Design review of an antibody Fv against a Pseudomonas peptidase

The target is a peptidase from Pseudomonas, and the sequence used here may cover only one domain of it. Its binding site is a helical surface where a hydrophobic patch lies among charged side chains.

Target sequence: MALNKPNQELRRDLIAAAFDLEEAALEMFRVAKQRGDTELLEAMRTIEKLHEQADRLTAYADEVKAARITRAKAE

Starting Fv: VH: QVQLVQSGAEVKKPGASVKVSCKASGYLPDRTFINWMRQAPGQGLEWMGWILLAAGITKYADKFQGRVTFTLDTSISTAYMELSRLRSDDTAVYYCARLDYFIGYLDYWGQGTLVTVSS VL: DVVMTQSPLSLPVTLGQPASISCRSSQSSVNPGLMIKVHWYLQKPGQSPQLLIYKLSKRASGVPDRFSGSGSGTDFTLKISRVEAEDVGVYYCMQNSFEQITFGQGTKLEIK

Folding the sequences together gives this model.
């Protein structure tokens, strides 16, 4: 199904946000590893939550592509 | 691309120990968990635990706590699983598999190592 | 601890017919508003398990589009639209949490 411009942009925004969360999670892992094992394990709990939110945003993007989520036209 | 190559089959007597190796041919990022599973003949997959490459931190399934040890030799990209005080019901194929923490599933599996425990 | 329960445990299917395997988790996600991500593995006779479906519904590389996965809440399903001879093996659902990995008991698919 071809998406109109508002929904193409919504889908891209959701994917970009998911990517940014994954990139932030990687940086948190790198920093926490330098601090030691306890800090790494604690950071991994937070990183897991970031992964789950990134997966959620990606799932929303898939729903936009399938037209199960739509942004109303502003025209 | 990653391949996990395990050591060969072992035959052990009850009470002995076995050490299975799992060598990676390829890059494993520090966020990698090497997971160990086993599968008794005709049975399902059973998770034994993991070791995190970044820190050598381990988690063992309750059933194996006190009998299993996971170690790493990062200089040769090899993980080890050692199971002690073997019993006949430890006869199984033992698998290592990679889990990248950021993807969250087991994507590359070793070929399996048959350990037979018999008197 | 999360327990993953598969049904059926034995699934004889006629070639070309659809097949469906269910998997139920004993718990929801530990994070509010999220659900457990379930992955599916196929172990063909004499082989190591291989990834089939990840994160509920995404096909692994090289997996034909006749395989599909879905899930809601604690209930997850793997479907094969038309079973082929190469699909014979044992199917496992799996969940991963930071604390442990849990597999379902396995569903043996065979051609009748």
């Amino acid at each position: 199904m071809a998406l109109n411009k508002p929904n193409q942009e919504l889908r891209r925004d959701l994917i970009a946000a998911a990517f940014d969360l994954e990139e932030a999670a990687l940086e948190m892992f790198r920093v926490a590893k330098q601090r030691g094992d306890t800090e790494l394990l604690e950071a991994m709990r937070t990183i897991e939550k970031l992964h789950e939110q990134a997966d959620r945003l990606t799932a929303y993007a898939d729903e936009v592509k399938a037209a199960r989520i739509t942004r109303a036209k502003a025209e | 691309q990653v391949q996990l190559v395990q050591s060969g089959a072992e035959v052990k007597k009850p009470g002995a120990s076995v050490k299975v190796s799992c060598k990676a041919s390829g890059y494993l990022p520090d966020r990698t968990f090497i997971n160990w599973m086993r599968q008794a003949p005709g049975q399902g997959l059973e998770w034994m635990g993991w070791i995190l490459l970044a820190a050598g931190i381990t988690k063992y399934a309750d059933k194996f706590q006190g009998r299993v040890t996971f170690t790493l030799d990062t200089s040769i990209s090899t993980a080890y699983m050692e199971l002690s005080r073997l019993r006949s019901d430890d006869t199984a194929v033992y698998y290592c598999a990679r889990l990248d923490y950021f993807i969250g599933y087991l994507d590359y599996w070793g070929q399996g190592t048959l350990v037979t425990v018999s008197s | 601890d999360v327990v993953m329960t598969q049904s059926p445990l034995s699934l004889p299917v006629t070639l070309g017919q659809p097949a469906s395997i269910s998997c139920r988790s004993s718990q929801s996600s530990v994070n509010p508003g999220l659900m457990i991500k379930v992955h599916w593995y196929l172990q063909k006779p004499g082989q190591s398990p291989q990834l089939l479906i990840y994160k509920l519904s995404k096909r692994a590389s090289g997996v034909p589009d006749r395989f599909s996965g879905s899930g809601s809440g604690t209930d997850f399903t793997l479907k094969i639209s038309r079973v082929e001879a190469e699909d014979v093996g044992v199917y496992y659902c799996m969940q991963n949490s930071f604390e442990q990995i849990t597999f379902g008991q396995g569903t043996k698919l065979e051609i009748k």

Every structure and outcome here is a computed prediction, and none comes from a laboratory measurement. Numbering runs sequentially along each chain and follows no antibody scheme. Binder residues are marked heavy or light, and all others belong to the target.

The target's hydrophobic patch includes Ala25, Leu26, Phe29, Leu41, Met44 and Ile47, with Lys33, Arg45 and His51 nearby. In the starting design the heavy chain covers most of this patch, while light CDR-L1 and CDR-L2 face a more polar stretch containing Glu52, Asp55, Arg56 and Asp62. Each round mutates the best design so far, called the parent, and is judged against it.

1. In the heavy I57L variant, the predicted hold on the target is essentially unchanged. Heavy Ile57, in CDR-H2, rests against Asp37 and Leu41, and leucine does the same, which suggests that this spot accepts either branching pattern. A hydrogen bond also appears between the backbone of light Gly33 and Arg56, with no evident benefit. The starting design remains the parent.

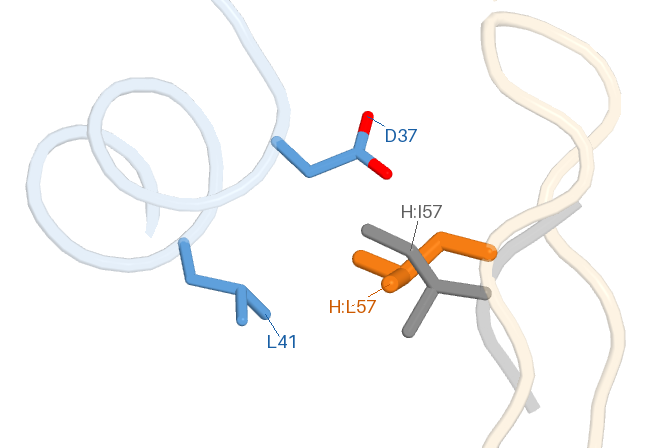
Heavy I57L beside target Asp37 and Leu41, with the old side chain in gray, the new one in orange and target residues in blue. Each close-up shows one of several predicted models, with close polar atoms joined by dashes; some don't hold up in repeat predictions, and the text doesn't count them.

2. The binder bearing heavy D30N is predicted to underperform the parent. Heavy Asp30, in CDR-H1, lies against Lys33 and forms a salt bridge with it. Asparagine is about the same size but neutral, so the missing charge is the likely cause. The variant cannot be placed reliably on the target, leaving its new contacts unknown, and the mutation is dropped.

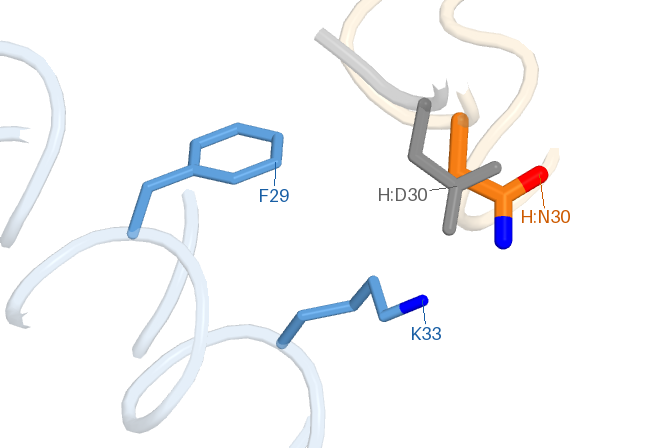
Heavy D30N with target Phe29 and Lys33.

3. For the heavy D30Y/light G33Y variant, the computed strength of binding shrinks. Tyrosine removes the charge that pairs heavy Asp30 with Lys33, and in CDR-L1 a second large ring replaces light Gly33, which has no lasting contact with the target. No dependable model of the complex emerges. The result agrees with round 2, but the two mutations cannot be judged separately, and neither is kept.

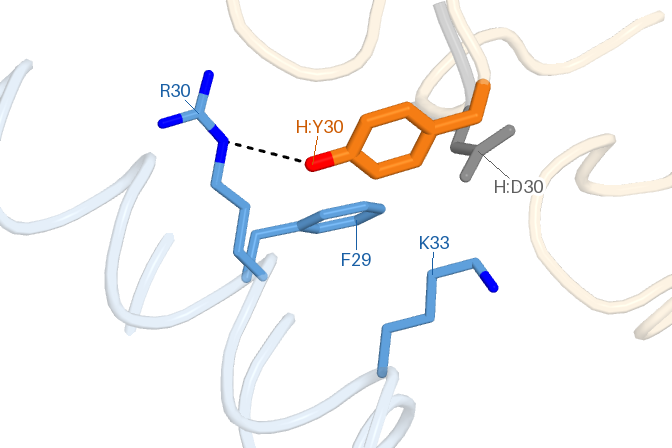
Heavy D30Y near target Phe29, Arg30 and Lys33.

4. Predicted affinity for heavy R31D/F33Y shows a decline from the parent. Both positions are in CDR-H1, where heavy Arg31 leans on Phe29 and heavy Phe33 on Met44. Aspartate lacks the long side chain that arginine can lay across an aromatic ring, and tyrosine brings a polar hydroxyl toward a nonpolar surface. Either could be costly, but the variant's position on the target is too uncertain to tell. The parent stands.

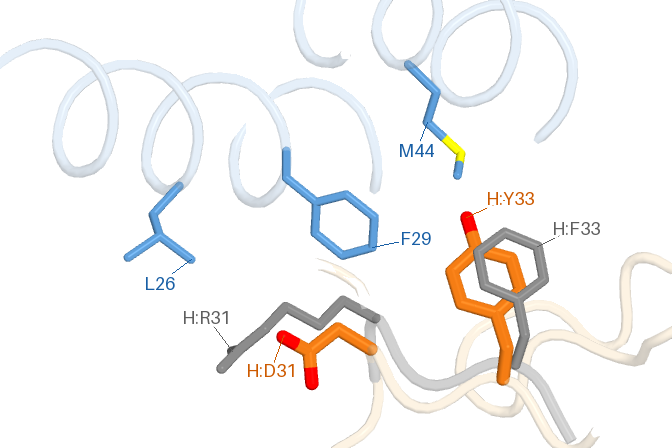
Heavy R31D/F33Y, laid onto the earlier design's pose, with target Leu26, Phe29 and Met44.

5. The heavy Y101F variant is expected to bind the target far better. Heavy Tyr101, in CDR-H3, hydrogen bonds to the target backbone at Met44 and Glu48 while its ring meets Met44 and Ile47. Phenylalanine gives up the hydrogen bonding, keeps the ring contacts and adds His51. The residues differ only by a hydroxyl, so a reasonable inference is that this group costs more to bury than its bonds repay, or holds the ring away from a better seat. This variant becomes the parent.

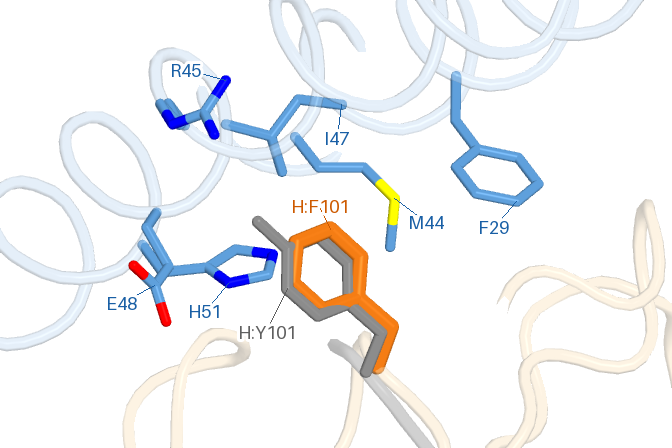
Heavy Y101F among target Phe29, Met44, Ile47, Glu48 and His51.

6. In the light S29P/K37R variant, the modelled grip on the target stays about the same. In CDR-L1, light Ser29 only grazes Glu52, and proline makes no stable contact. Light Lys37 forms a salt bridge with Asp55 in the parent, whereas arginine lies against Glu48 and pairs with that instead. Light Ile36 gains contact with Asp55 as light Leu34 loses Glu52. These exchanges may simply balance, and neither mutation is carried forward.

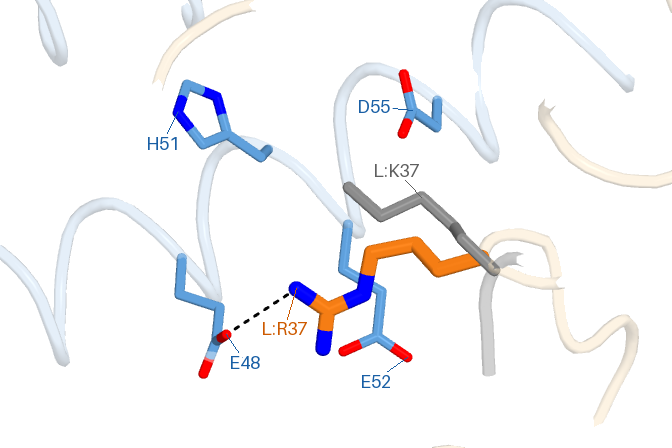
Light K37R with target Glu48, His51, Glu52 and Asp55.

7. The binder bearing light L34Y is computed to perform like the parent. Light Leu34, in CDR-L1, sits against Glu52 and Arg56, while tyrosine just brushes Glu52. Elsewhere, light Phe98 picks up Leu41. Either the leucine contributes little on this charged surface or the added contact offsets its loss. The parent keeps its leucine.

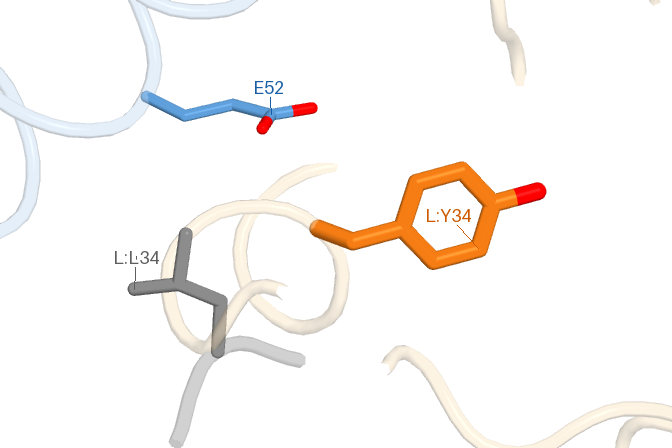
Light L34Y beside target Glu52, with the old binder laid onto the new pose.

8. For the heavy F33P/light L34I variant, predicted binding strength falls sharply. In the parent, heavy Phe33 touches Met44 and light Leu34 touches Glu52 and Arg56, but the variant yields no trustworthy arrangement to compare. Proline removes an aromatic ring from the hydrophobic patch and may distort CDR-H1. Since light position 34 tolerates tyrosine, the proline is the stronger suspect, although neither mutation is tested alone. Both are discarded.

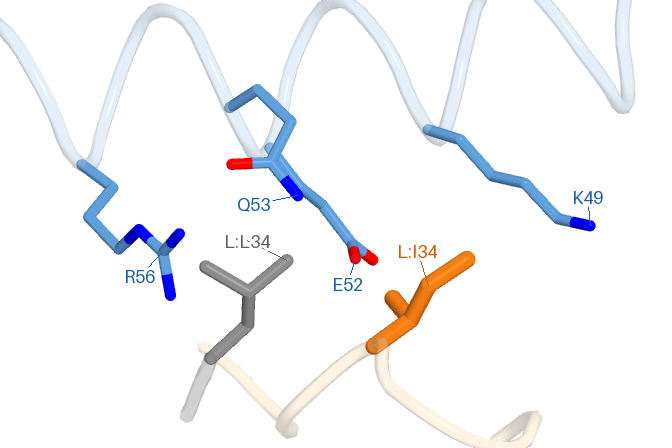
Light L34I, laid onto the earlier design's pose, with target Lys49, Glu52, Gln53 and Arg56.

9. Computed affinity for heavy A54V/light F98L shows an improvement over the parent. In CDR-H2, valine keeps the contact that heavy Ala54 makes with Lys33 and offers more nonpolar surface. In CDR-L3, leucine preserves the packing of light Phe98 against Met44 and Arg45, along with its backbone hydrogen bond to Glu48, and now also nestles against Glu48. Heavy Asp30 stops packing against Lys33 but keeps its salt bridge, while light Lys37 loses its bridge to Asp55. A closer fit at either mutated position could outweigh these losses, so the credit stays with the pair. Both enter the parent.

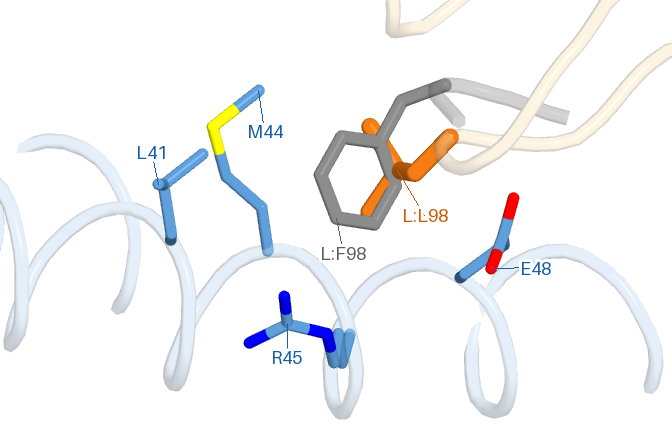
Light F98L with target Leu41, Met44, Arg45 and Glu48.

10. In the heavy F102S variant, the predicted hold on the target is weaker. Heavy Phe102, in CDR-H3, spans Ala25, Leu26, Phe29, Ile47 and His51, and serine reaches only His51. Other residues find new partners, with heavy Arg31 meeting Leu26, heavy Val54 meeting Phe29 and heavy Phe101 meeting Glu48. Those additions apparently cannot replace a large ring seated in the hydrophobic patch, and the phenylalanine stays.

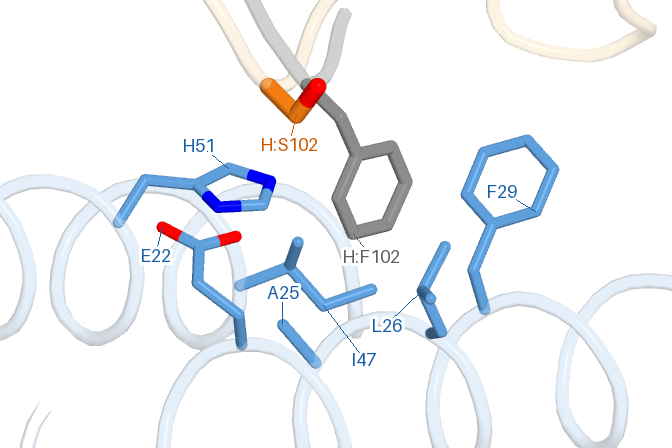
Heavy F102S facing target Ala25, Leu26, Phe29, Ile47 and His51.

11. The binder bearing light G33H is predicted to do about as well as the parent. Light Gly33 has only a glancing contact with Glu52, and histidine has a similarly faint one with Arg56, as might be expected at the rim of an interface. The salt bridge that light Glu99 makes with Arg45 in the parent also disappears, without an apparent penalty. The mutation is not adopted.

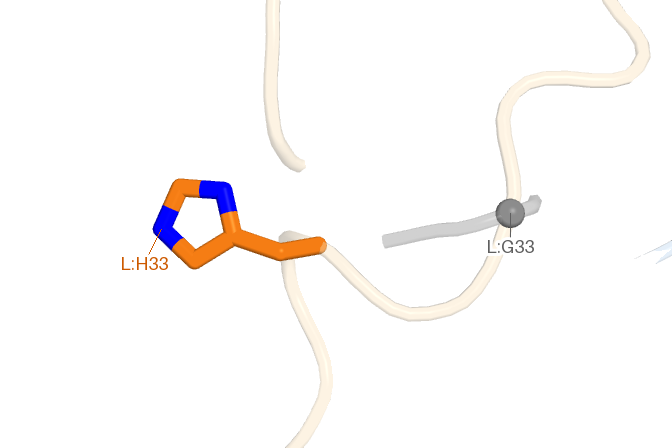
Light G33H, with the old binder laid onto the new pose and no target residue near enough to be drawn.

12. For the heavy D30F/R31Y variant, the modelled strength of binding drops. Heavy Phe30 lies against Phe29 and Lys33 in place of the aspartate's salt bridge, and heavy Tyr31 adds Leu26 to the arginine's contact with Phe29. Meanwhile heavy Phe102 loses Ile47. The added aromatic packing seems not to cover these losses. Together with rounds 2 and 3, this points to a preference for negative charge opposite Lys33, though the tyrosine may share the blame here. The parent is retained.

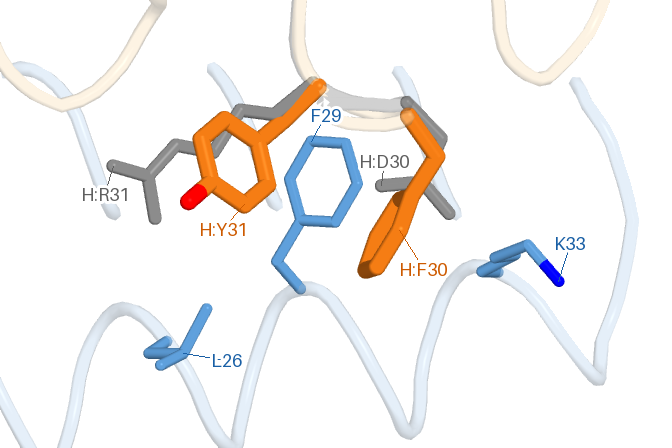
Heavy D30F/R31Y with target Leu26, Phe29 and Lys33.

13. Predicted affinity for light E99Y shows a steep decline from the parent. Light Glu99, in CDR-L3, pairs with Arg45. Tyrosine instead settles against Met44, and both heavy Phe101 and light Leu98 lose their contact with that methionine. Because the same salt bridge vanishes harmlessly in round 11, its loss is probably not the whole explanation. The bulky ring may also be crowding its neighbours off Met44. The glutamate stays.

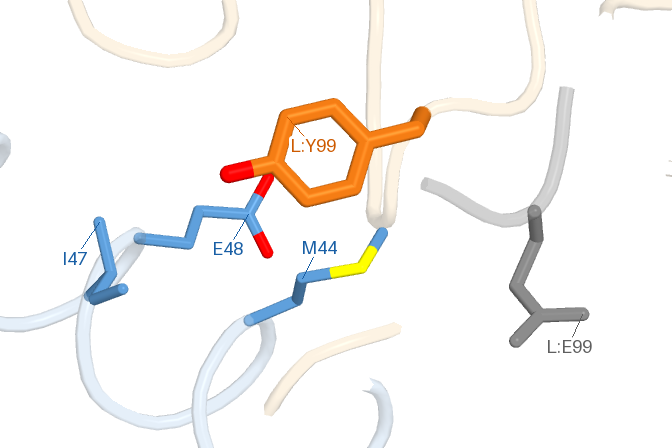
Light E99Y near target Met44, Ile47 and Glu48, with the old binder laid onto the new pose.

14. The light L98P variant is expected to bind the target far worse. Light Leu98 touches Met44, Arg45 and Glu48 and makes a backbone hydrogen bond to Glu48. Proline retains only the packing against Glu48. It has no backbone amide hydrogen to donate and restricts the shape of the loop, which plausibly explains why it loses interactions that both phenylalanine and leucine support. The mutation is rejected.

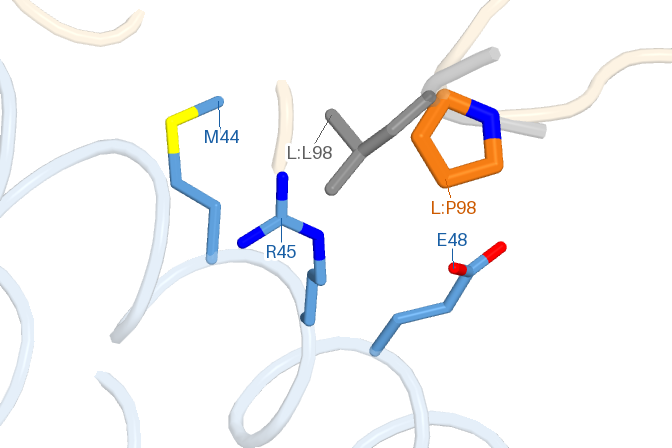
Light L98P with target Met44, Arg45 and Glu48.

15. In the light I36A variant, the computed hold on the target is stronger. Light Ile36, in CDR-L1, rests on Asp55, and alanine keeps that contact with a much smaller side chain. The differences appear elsewhere, as light Asn31 gains Arg56 and light Pro32 gains Arg56 and Ala59, while light Leu98 no longer packs against Glu48. Removing bulk may let CDR-L1 settle closer to the helix. The mutation is kept.

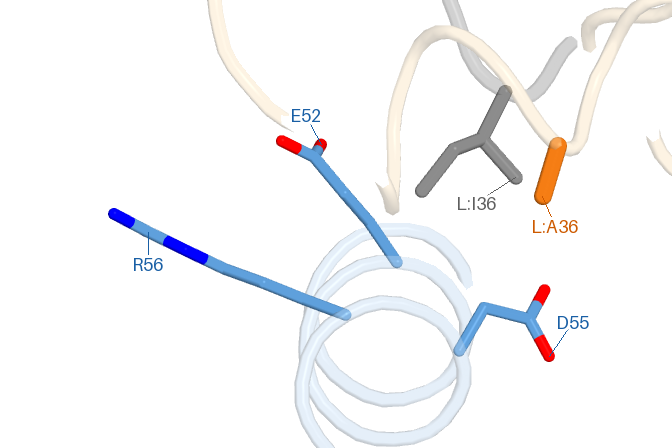
Light I36A with target Glu52, Asp55 and Arg56.

The best design overall is the round 15 variant, which carries heavy A54V/Y101F and light I36A/F98L. It is predicted to bind far better than the starting design, and its interface is modelled with confidence.

Final Fv: VH: QVQLVQSGAEVKKPGASVKVSCKASGYLPDRTFINWMRQAPGQGLEWMGWILLVAGITKYADKFQGRVTFTLDTSISTAYMELSRLRSDDTAVYYCARLDFFIGYLDYWGQGTLVTVSS VL: DVVMTQSPLSLPVTLGQPASISCRSSQSSVNPGLMAKVHWYLQKPGQSPQLLIYKLSKRASGVPDRFSGSGSGTDFTLKISRVEAEDVGVYYCMQNSLEQITFGQGTKLEIK

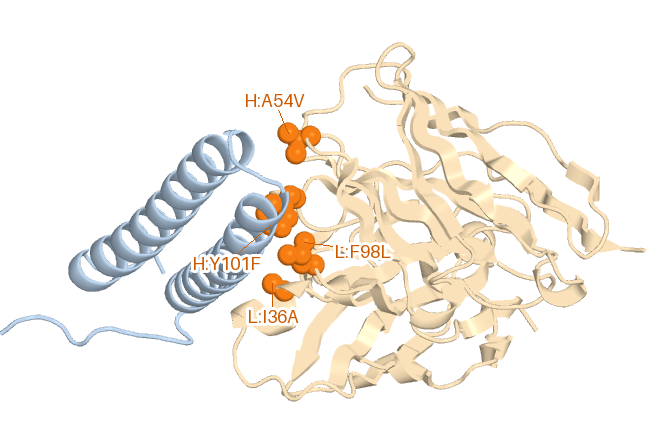
The whole final complex, with the target in pale blue, the binder in pale orange and the side chains that differ from the start as orange spheres.

The predictions favor a binder that covers the hydrophobic patch with nonpolar rings from CDR-H3. Phenylalanine is much preferred to tyrosine at heavy 101, against Met44, Ile47 and His51, and is preferred to serine at heavy 102, where it extends to Ala25, Leu26 and Phe29. Heavy Phe33 and heavy Leu52 also meet Met44, although their separate contributions are untested. Valine at heavy 54 and leucine at light 98 are favored as a pair, with light 98 keeping its backbone hydrogen bond to Glu48.

Around that core, the models favor acidic side chains at heavy 30, opposite Lys33, and at light 99, opposite Arg45. Light Lys55 and light Lys58 pair with Asp55 and Asp62 in both the starting and final designs but are never varied. A small residue suits light 36, apparently by letting its loop reach Arg56 and Ala59. Heavy 57 and light 29, 33, 34 and 37 each accept at least one substitution with little predicted effect.

The changes to avoid, on these predictions, are removing the charge at heavy 30, putting a hydroxyl on the ring at heavy 101, making heavy 102 small and polar, and placing a bulky ring at light 99. Proline is strongly disfavored at light 98 and suspect at heavy 33. An extra hydrogen bond or aromatic contact is no guarantee of better predicted binding on this target, so each should be weighed against what it disturbs around Met44 and Lys33.